# Shaping a nanobody interface against a metal-transporting ATPase

The starting design is a 116-residue nanobody that sits across a helix and the neighboring strands of its target, a lead, cadmium, zinc and mercury transporting ATPase from Bacteroidota. The target sequence may represent just one domain of that protein. All structures and binding outcomes here are computed predictions, with no measurements behind them.

Target sequence: MKHSYKITGMSCNGCRTKVETTLNAISGVEAIVTLEPAVAQITMEKHIPTSQIQEALTKAGNYTIEMENSNDTINETMENPKEKSCCCNNKK

Starting nanobody: EVQLVESGGGLVQPGRSLTLSCAASGFTIAHNRMGWYRQAPGKQRELVAAINHRTAHYADSVKGRFTISRDNAKNSIYLQMNSLRPEDTALYYCAALDYAIDEEYWGQGTQVTVSS

The two are predicted to dock like this:
């Protein structure tokens, strides 16, 4: 099964790689994540609920996922001011 | 040391074809997500094509014209570019994402120019 998902919260390439790596750690999932457009193309062996995918992303950071086949571009009011540097892997 | 080395770029006329190659060293591509990106002057870098173990993805602007392929035995990926258009003019980069360590590696790029 192949599905397209919108991803919110990715501000830089480091965020994209973190999201892609996180999604690919899910058993039975292969994902390719892009930044512009901010989407994930996900191939699943079995259907996995979007909420389960969201749980995995929440562990990785402030990322929101929703199925693009729900057809509308969701206008979430996203007001998270970005940190000064890449948000997903801020190693010292 | 990890390296990605692109080749095959050049100047071609619209409607012609080119094949880009990216040779990897210092790691095996079989465990990495591989991709081709491009950046035109004044634009942001964009994904052209990517390939996982069994999944390939293409930007809408290149679907049906470009084909990404992987040769694990040669530790290389390729981008077959057919029906080239002036808007395909860009610096083309090879990239690899290692899912085990969340590290992404980039080549230096190869220039493709499509002009009469």

Numbering runs sequentially along each chain, without an antibody scheme, and residues belong to the nanobody unless marked as the target's.

CDR3 covers the helix. Leu97 rests against target Thr17 and Glu20, while Tyr99 hydrogen-bonds to target Glu20, Asn24 and the backbone of target Ala31. Asp102 hydrogen-bonds to target Thr17 and Thr21, and Glu104 engages target Asn13 and Arg16. From CDR1, Arg33 forms a salt bridge with target Glu20, close to the like charge of target Arg16.

CDR2 covers the strands. Ala50, Asn52, Thr55 and His57 gather around target Ile32, while His53, Arg54 and Thr55 meet target Glu30. Each design below is built from the best so far, called the reference, and compared with it.

## Design 1: I51V, R54Y and L97Y

The call for I51V, R54Y and L97Y is that predicted binding falls sharply. In the reference, Ile51 only grazes target Ile32, the Arg54 backbone hydrogen-bonds to target Glu30, and Leu97 lies against target Thr17 and Glu20. The variant has no reliable modelled placement, so its contacts are unknown. A tyrosine at 97 may crowd the helix, but its effect cannot be separated from those of the other replacements.

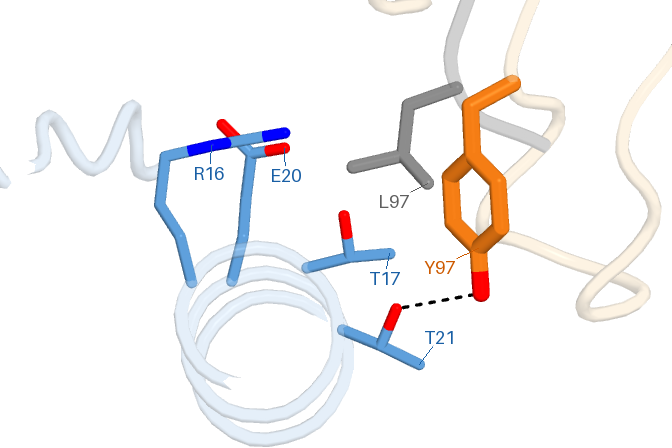
L97Y beside target Arg16, Thr17, Glu20 and Thr21, with the old side chain gray, the new one orange and the target's residues blue. Here and below, any dashes link polar atoms that lie close in one sampled model; the text counts only contacts that most of the models share.

## Design 2: R54H, H57S and Y99L

It seems that R54H, H57S and Y99L, placed in the reference, are highly unfavorable to predicted binding. Leucine lacks the hydroxyl with which Tyr99 can hydrogen-bond to target Glu20 and Asn24, and serine offers target Ile32 less surface than His57 does. Either loss could matter, as could the change at 54, but no dependable complex emerges to distinguish them.

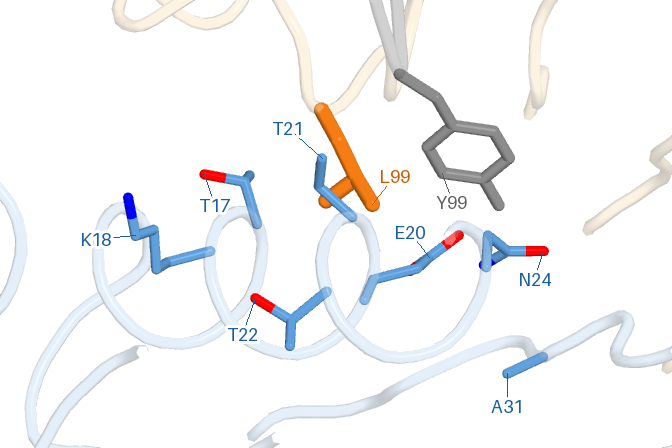
Y99L near target Glu20, Thr21, Asn24 and Ala31, with the variant laid onto the reference pose.

## Design 3: A56W

The verdict on A56W is improved predicted binding. Ala56 in CDR2 scarcely reaches target Lys2, whereas Trp56 hydrogen-bonds to it through the nanobody backbone. Elsewhere, Arg33 gains a bond to the backbone of target Val33, and Asn52 and His53 add contacts with target Glu30. His57 loses its packing against target Ile32, as does Tyr99 against target Thr21.

Because the new bond at 56 uses the backbone, the benefit may come from a resettling of the loop more than from the indole ring itself. This design becomes the reference.

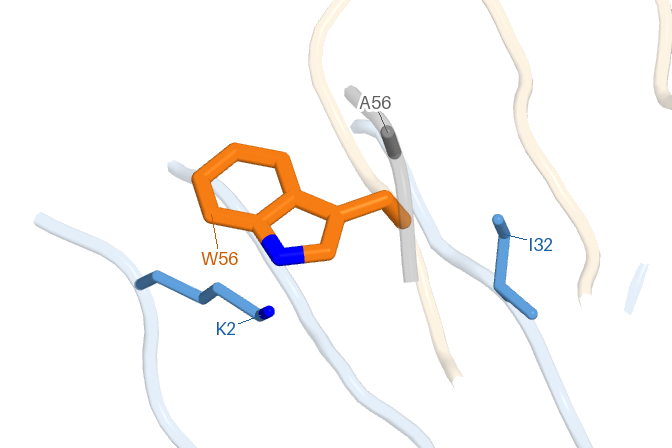
A56W beside target Lys2 and Ile32.

## Design 4: H57T, Y99S and D102T

For H57T, Y99S and D102T, the call is a steep drop in expected binding. In the reference, His57 touches target Thr34, Tyr99 covers target Glu20 and Asn24, and Asp102 hydrogen-bonds to target Thr17 and Thr21. Serine cannot match tyrosine's reach, and threonine lacks aspartate's charged acceptor group. The hold on the helix plausibly suffers, although the variant's position is too uncertain to show this.

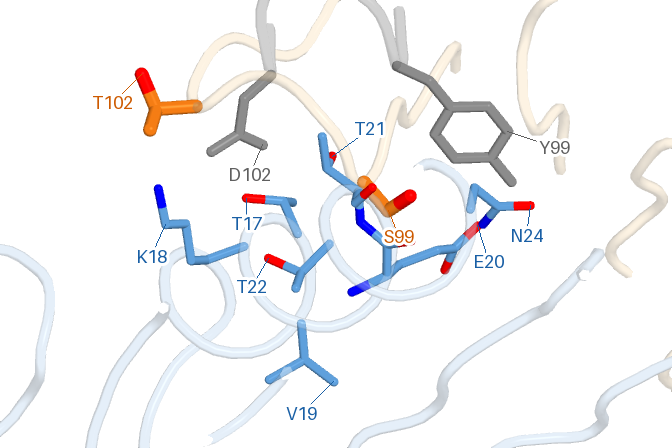
Y99S and D102T, overlaid on the reference pose, near target Thr17, Glu20, Thr21 and Asn24.

## Design 5: H53R

H53R appears inconsequential for predicted binding when placed in the reference. His53 leans on target Glu30 and makes a backbone hydrogen bond to it, while Arg53 only brushes that residue. Arginine could in principle pair with glutamate, but no salt bridge forms here. The contacts do not explain why the looser fit costs so little, and the reference stays as it is.

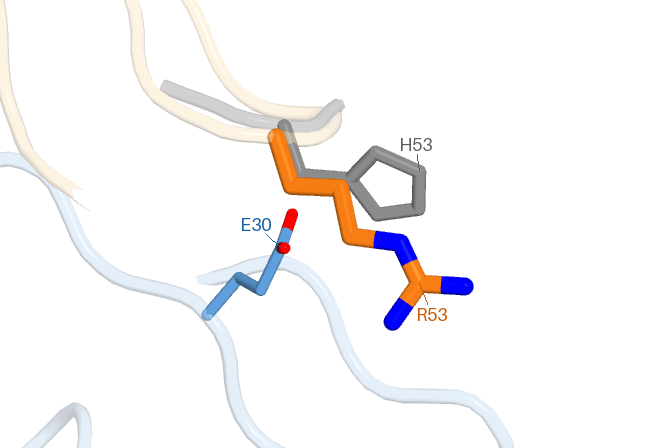
H53R beside target Glu30.

## Design 6: W56T, Y99M and D102E

The verdict on W56T, Y99M and D102E is greatly reduced computed binding. These replacements affect both the backbone bond to target Lys2 and the polar network on the helix. Methionine cannot reproduce tyrosine's hydrogen bonds, and glutamate may carry its carboxylate too far to suit target Thr17 and Thr21. Without a trustworthy structure of the complex, these remain possibilities.

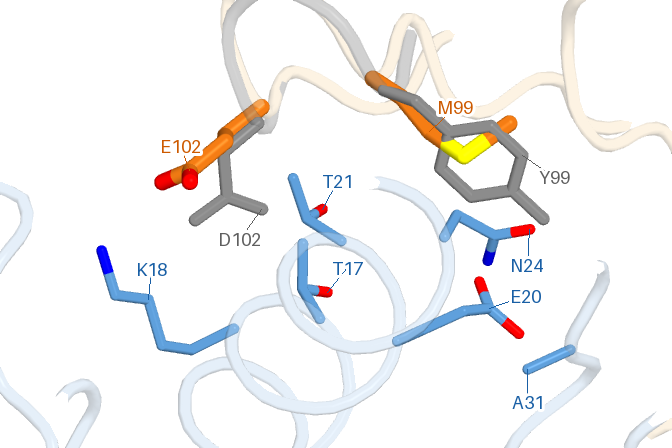
D102E and Y99M near target Thr17, Glu20, Thr21 and Asn24.

## Design 7: H31N, T55L and W56T

The call for H31N, T55L and W56T is that predicted binding rises sharply. Thr55 hydrogen-bonds to target Glu30 and Thr43. Leu55 gives up those bonds and instead lies across target Lys2, Glu30, Ala31, Ile32 and Thr43. Thr56 only skims the target, His57 regains its packing against target Ile32, and position 31 makes no steady contact before or after.

Even polar residues present carbon atoms, and around target Ile32 these may form a patch that suits leucine. That is a plausible reading, though no replacement is tested alone. All three enter the reference, with threonine displacing the earlier tryptophan.

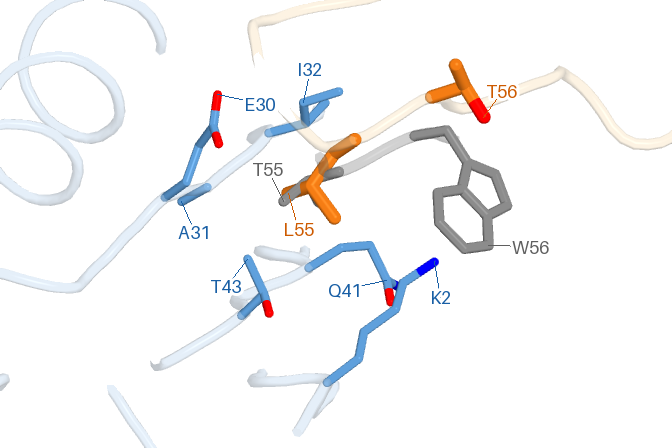
T55L and W56T among target Lys2, Glu30, Ala31, Ile32, Gln41 and Thr43.

## Design 8: R33Y, R54N and L97Q

It seems that R33Y, R54N and L97Q are strongly unfavorable to modelled binding. In the reference, Arg33 forms a salt bridge with target Glu20, and Arg54 now forms one with target Glu45. Neutral side chains can keep neither, and glutamine puts a polar amide where Leu97 meets the helix. Any of these changes might explain why the variant finds no convincing position on the target.

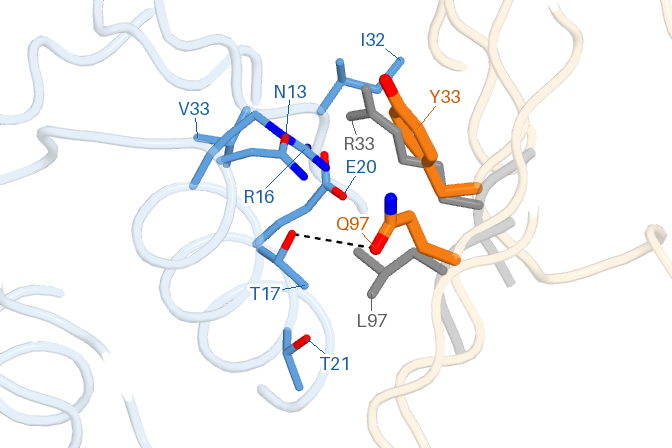
R33Y and L97Q near target Arg16, Thr17, Glu20 and Val33.

## Design 9: R33K, N52E and Y99P

The verdict on R33K, N52E and Y99P is much weaker predicted binding. No reliable pose results, so only the old contacts offer guidance. Lysine keeps the charge of Arg33 but may not span both target Glu20 and the backbone of target Val33. Glu52 would bring a negative charge beside target Glu30, while Pro99 removes the aromatic ring and constrains CDR3.

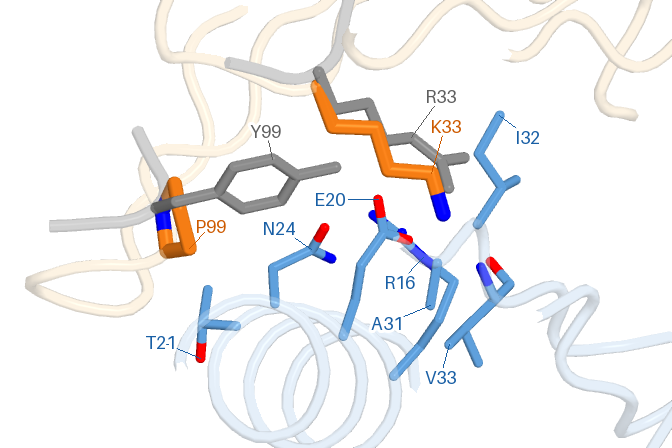
R33K and Y99P, superimposed on the reference pose, near target Arg16, Glu20, Asn24 and Val33.

## Design 10: L97I and E103T

For L97I and E103T, the call is a large fall in computed binding. Leu97 contacts target Thr17, Glu20 and Thr21, but Ile97 keeps only the first. Position 103 has no lasting contact in either form. Asp102 loses its bond to target Thr17, and CDR2 trades some packing for new hydrogen bonds.

Isoleucine branches closer to the backbone than leucine and may fit this helix less well. An indirect effect of removing the Glu103 charge is also possible.

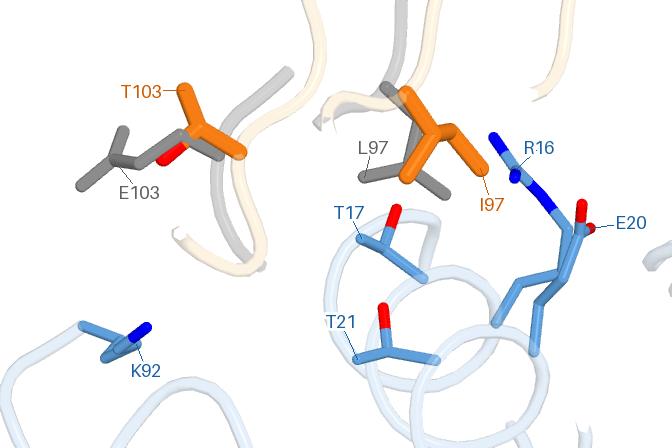
L97I and E103T with target Arg16, Thr17, Glu20, Thr21 and Lys92.

## Design 11: Y99W and D102I

Placed in the reference, Y99W and D102I appear very unfavorable to predicted binding. Trp99 still touches target Thr21 and Asn24 but loses both packing and hydrogen bonding with target Glu20. Ile102 still covers target Thr17 and Thr21 but cannot keep aspartate's bond to the former. CDR2 again exchanges packing for hydrogen bonds. The result suggests that hydrophobic bulk is a poor substitute for polar partners along this helix.

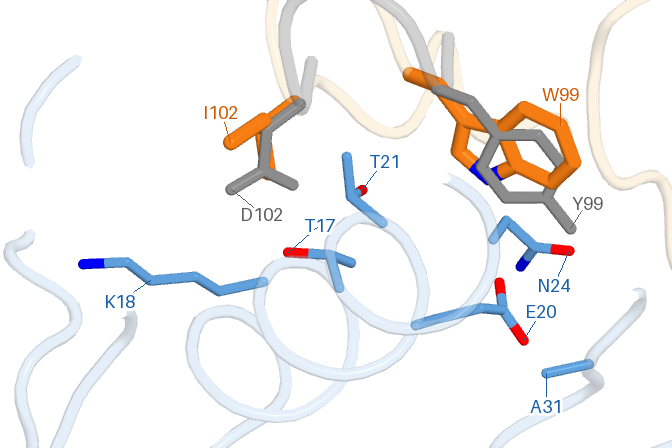
Y99W and D102I against target Thr17, Glu20, Thr21 and Asn24.

## Design 12: I51L and H53R

The verdict on I51L and H53R is stronger predicted binding. Leu51, like Ile51, hardly touches target Ile32. Arg53 keeps the backbone hydrogen bond to target Glu30 and adds a salt bridge with it.

H53R alone makes no appreciable difference in design 5, so its value probably depends on its surroundings. Leu51, the replacements from design 7, or both may help position the arginine. I51L and H53R are carried forward together.

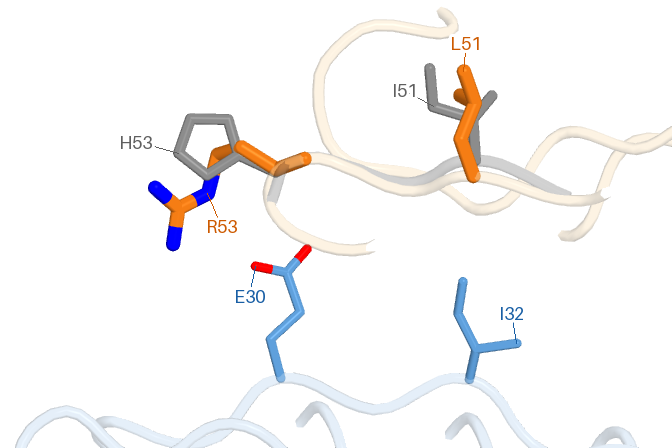
H53R and I51L beside target Glu30 and Ile32.

## Design 13: R54Y and L97T

The call for R54Y and L97T is that expected binding is far lower. Tyr54 still rests on target Glu30 but loses the backbone bond to it, the packing against target Thr43 and the salt bridge with target Glu45. The shorter Thr97 only grazes the helix. Asp102 turns from target Thr17 to a salt bridge with target Lys18, and Tyr99 and Glu104 gain hydrogen bonds, but these gains apparently do not offset the losses.

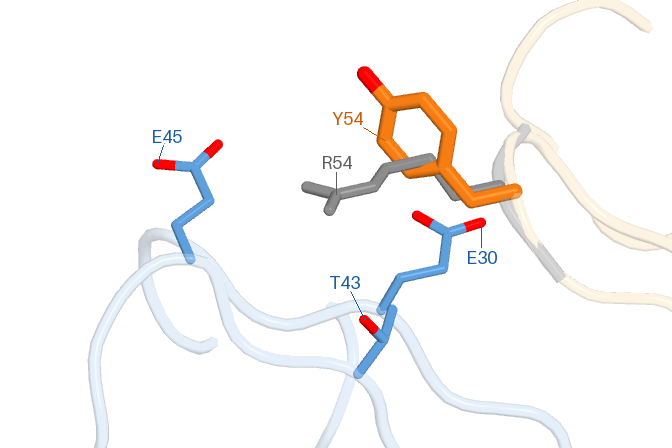
R54Y near target Glu30, Thr43 and Glu45.

## Design 14: R33D and L55S

It seems that R33D and L55S, introduced into the reference, severely harm predicted binding. Asp33 would face target Glu20 with a like charge in place of a salt bridge. Ser55 is probably too small and polar to cover the patch around target Ile32. Both sides of the interface change at once, and the variant cannot be placed with confidence.

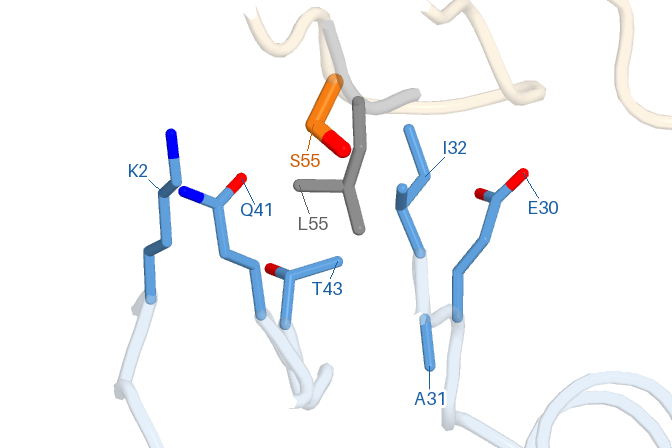
L55S, laid onto the reference pose, near target Lys2, Ala31, Ile32 and Thr43.

## Design 15: L97K and E104S

The verdict on L97K and E104S is heavily reduced modelled binding. Glu104 hydrogen-bonds to target Asn13 and makes a salt bridge with target Arg16, a pairing serine cannot supply. Lys97 adds a positive charge near that same arginine, where leucine offers nonpolar packing. A poorer charge match is a reasonable inference, though there is no credible complex to inspect.

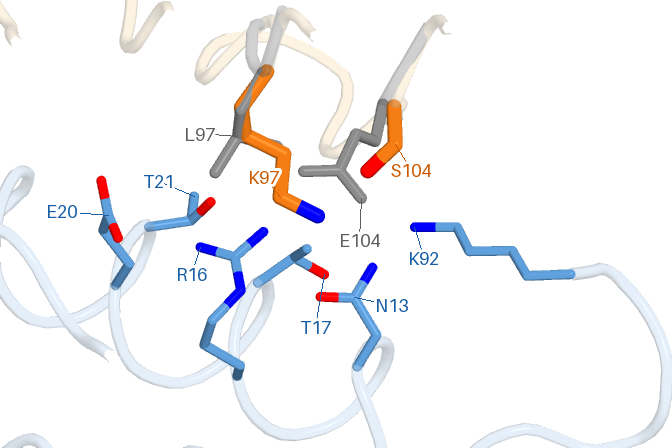
L97K and E104S, overlaid on the reference pose, near target Asn13, Arg16, Thr17 and Glu20.

## Design 16: H57F, D98E and Y99F

For H57F, D98E and Y99F, the call is a major decline in predicted binding. Both phenylalanines preserve packing, but Phe57 loses the hydrogen bond to target Gln41 and Phe99 the one to target Glu20. Arg53 also loses its backbone bond to target Glu30. The missing polar groups are a likely cause, although position 98, which makes no steady target contact, could act through the shape of the loop.

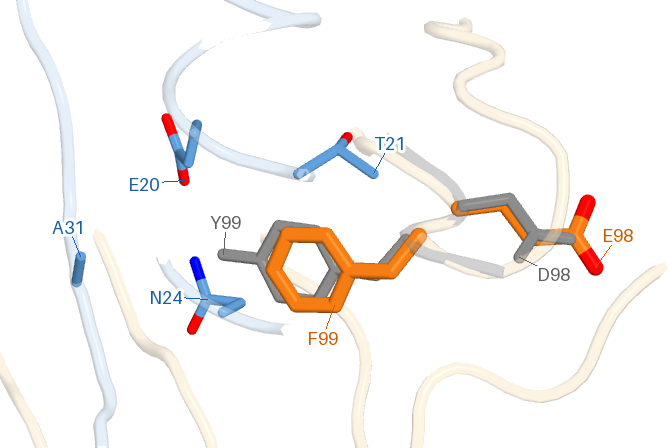
Y99F and D98E with target Glu20, Thr21, Asn24 and Ala31.

## The resulting nanobody

Design 12 ranks highest in the series, with a confidently modelled interface and far better predicted binding than the start. It differs from the start by H31N, I51L, H53R, T55L and A56T.

Final nanobody: EVQLVESGGGLVQPGRSLTLSCAASGFTIANNRMGWYRQAPGKQRELVAALNRRLTHYADSVKGRFTISRDNAKNSIYLQMNSLRPEDTALYYCAALDYAIDEEYWGQGTQVTVSS

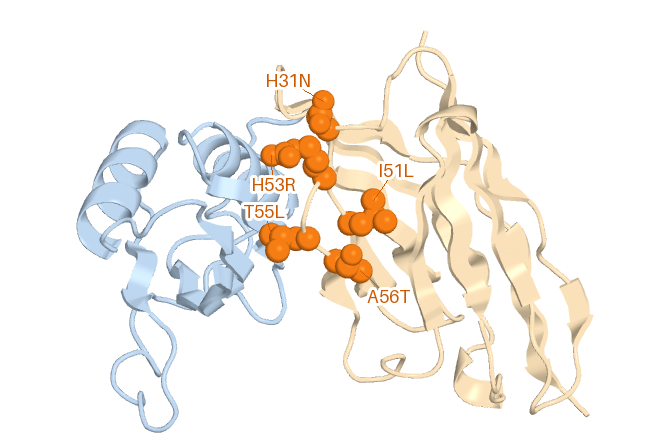
The whole final complex, with the target pale blue, the nanobody pale orange and the side chains that differ from the start as orange spheres.

## What this target wants from a binder

On the strands, the predictions favor nonpolar packing flanked by positive charge. Leu55 covers the patch around target Ile32, while Arg53 and Arg54 pair with target Glu30 and Glu45, the first pairing apparently depending on the surrounding loop. Asn52 and His57 combine packing with hydrogen bonds. Position 56 does not need a large side chain in this setting.

On the helix, they favor closely matched polar partners around a leucine at 97: Arg33 and Tyr99 for target Glu20, Asp102 for target Thr17 and Thr21, and Glu104 for target Asn13 and Arg16.

Every design that replaces Arg33, Arg54, His57, Leu97, Tyr99, Asp102 or Glu104 has much poorer predicted binding, though always with other replacements present, so the individual costs are uncertain. The predictions argue against removing or reversing the paired charges, trading hydrogen-bonding groups on the helix for hydrophobic bulk, and assuming that a similar side chain, such as isoleucine for leucine or phenylalanine for tyrosine, will serve equally well.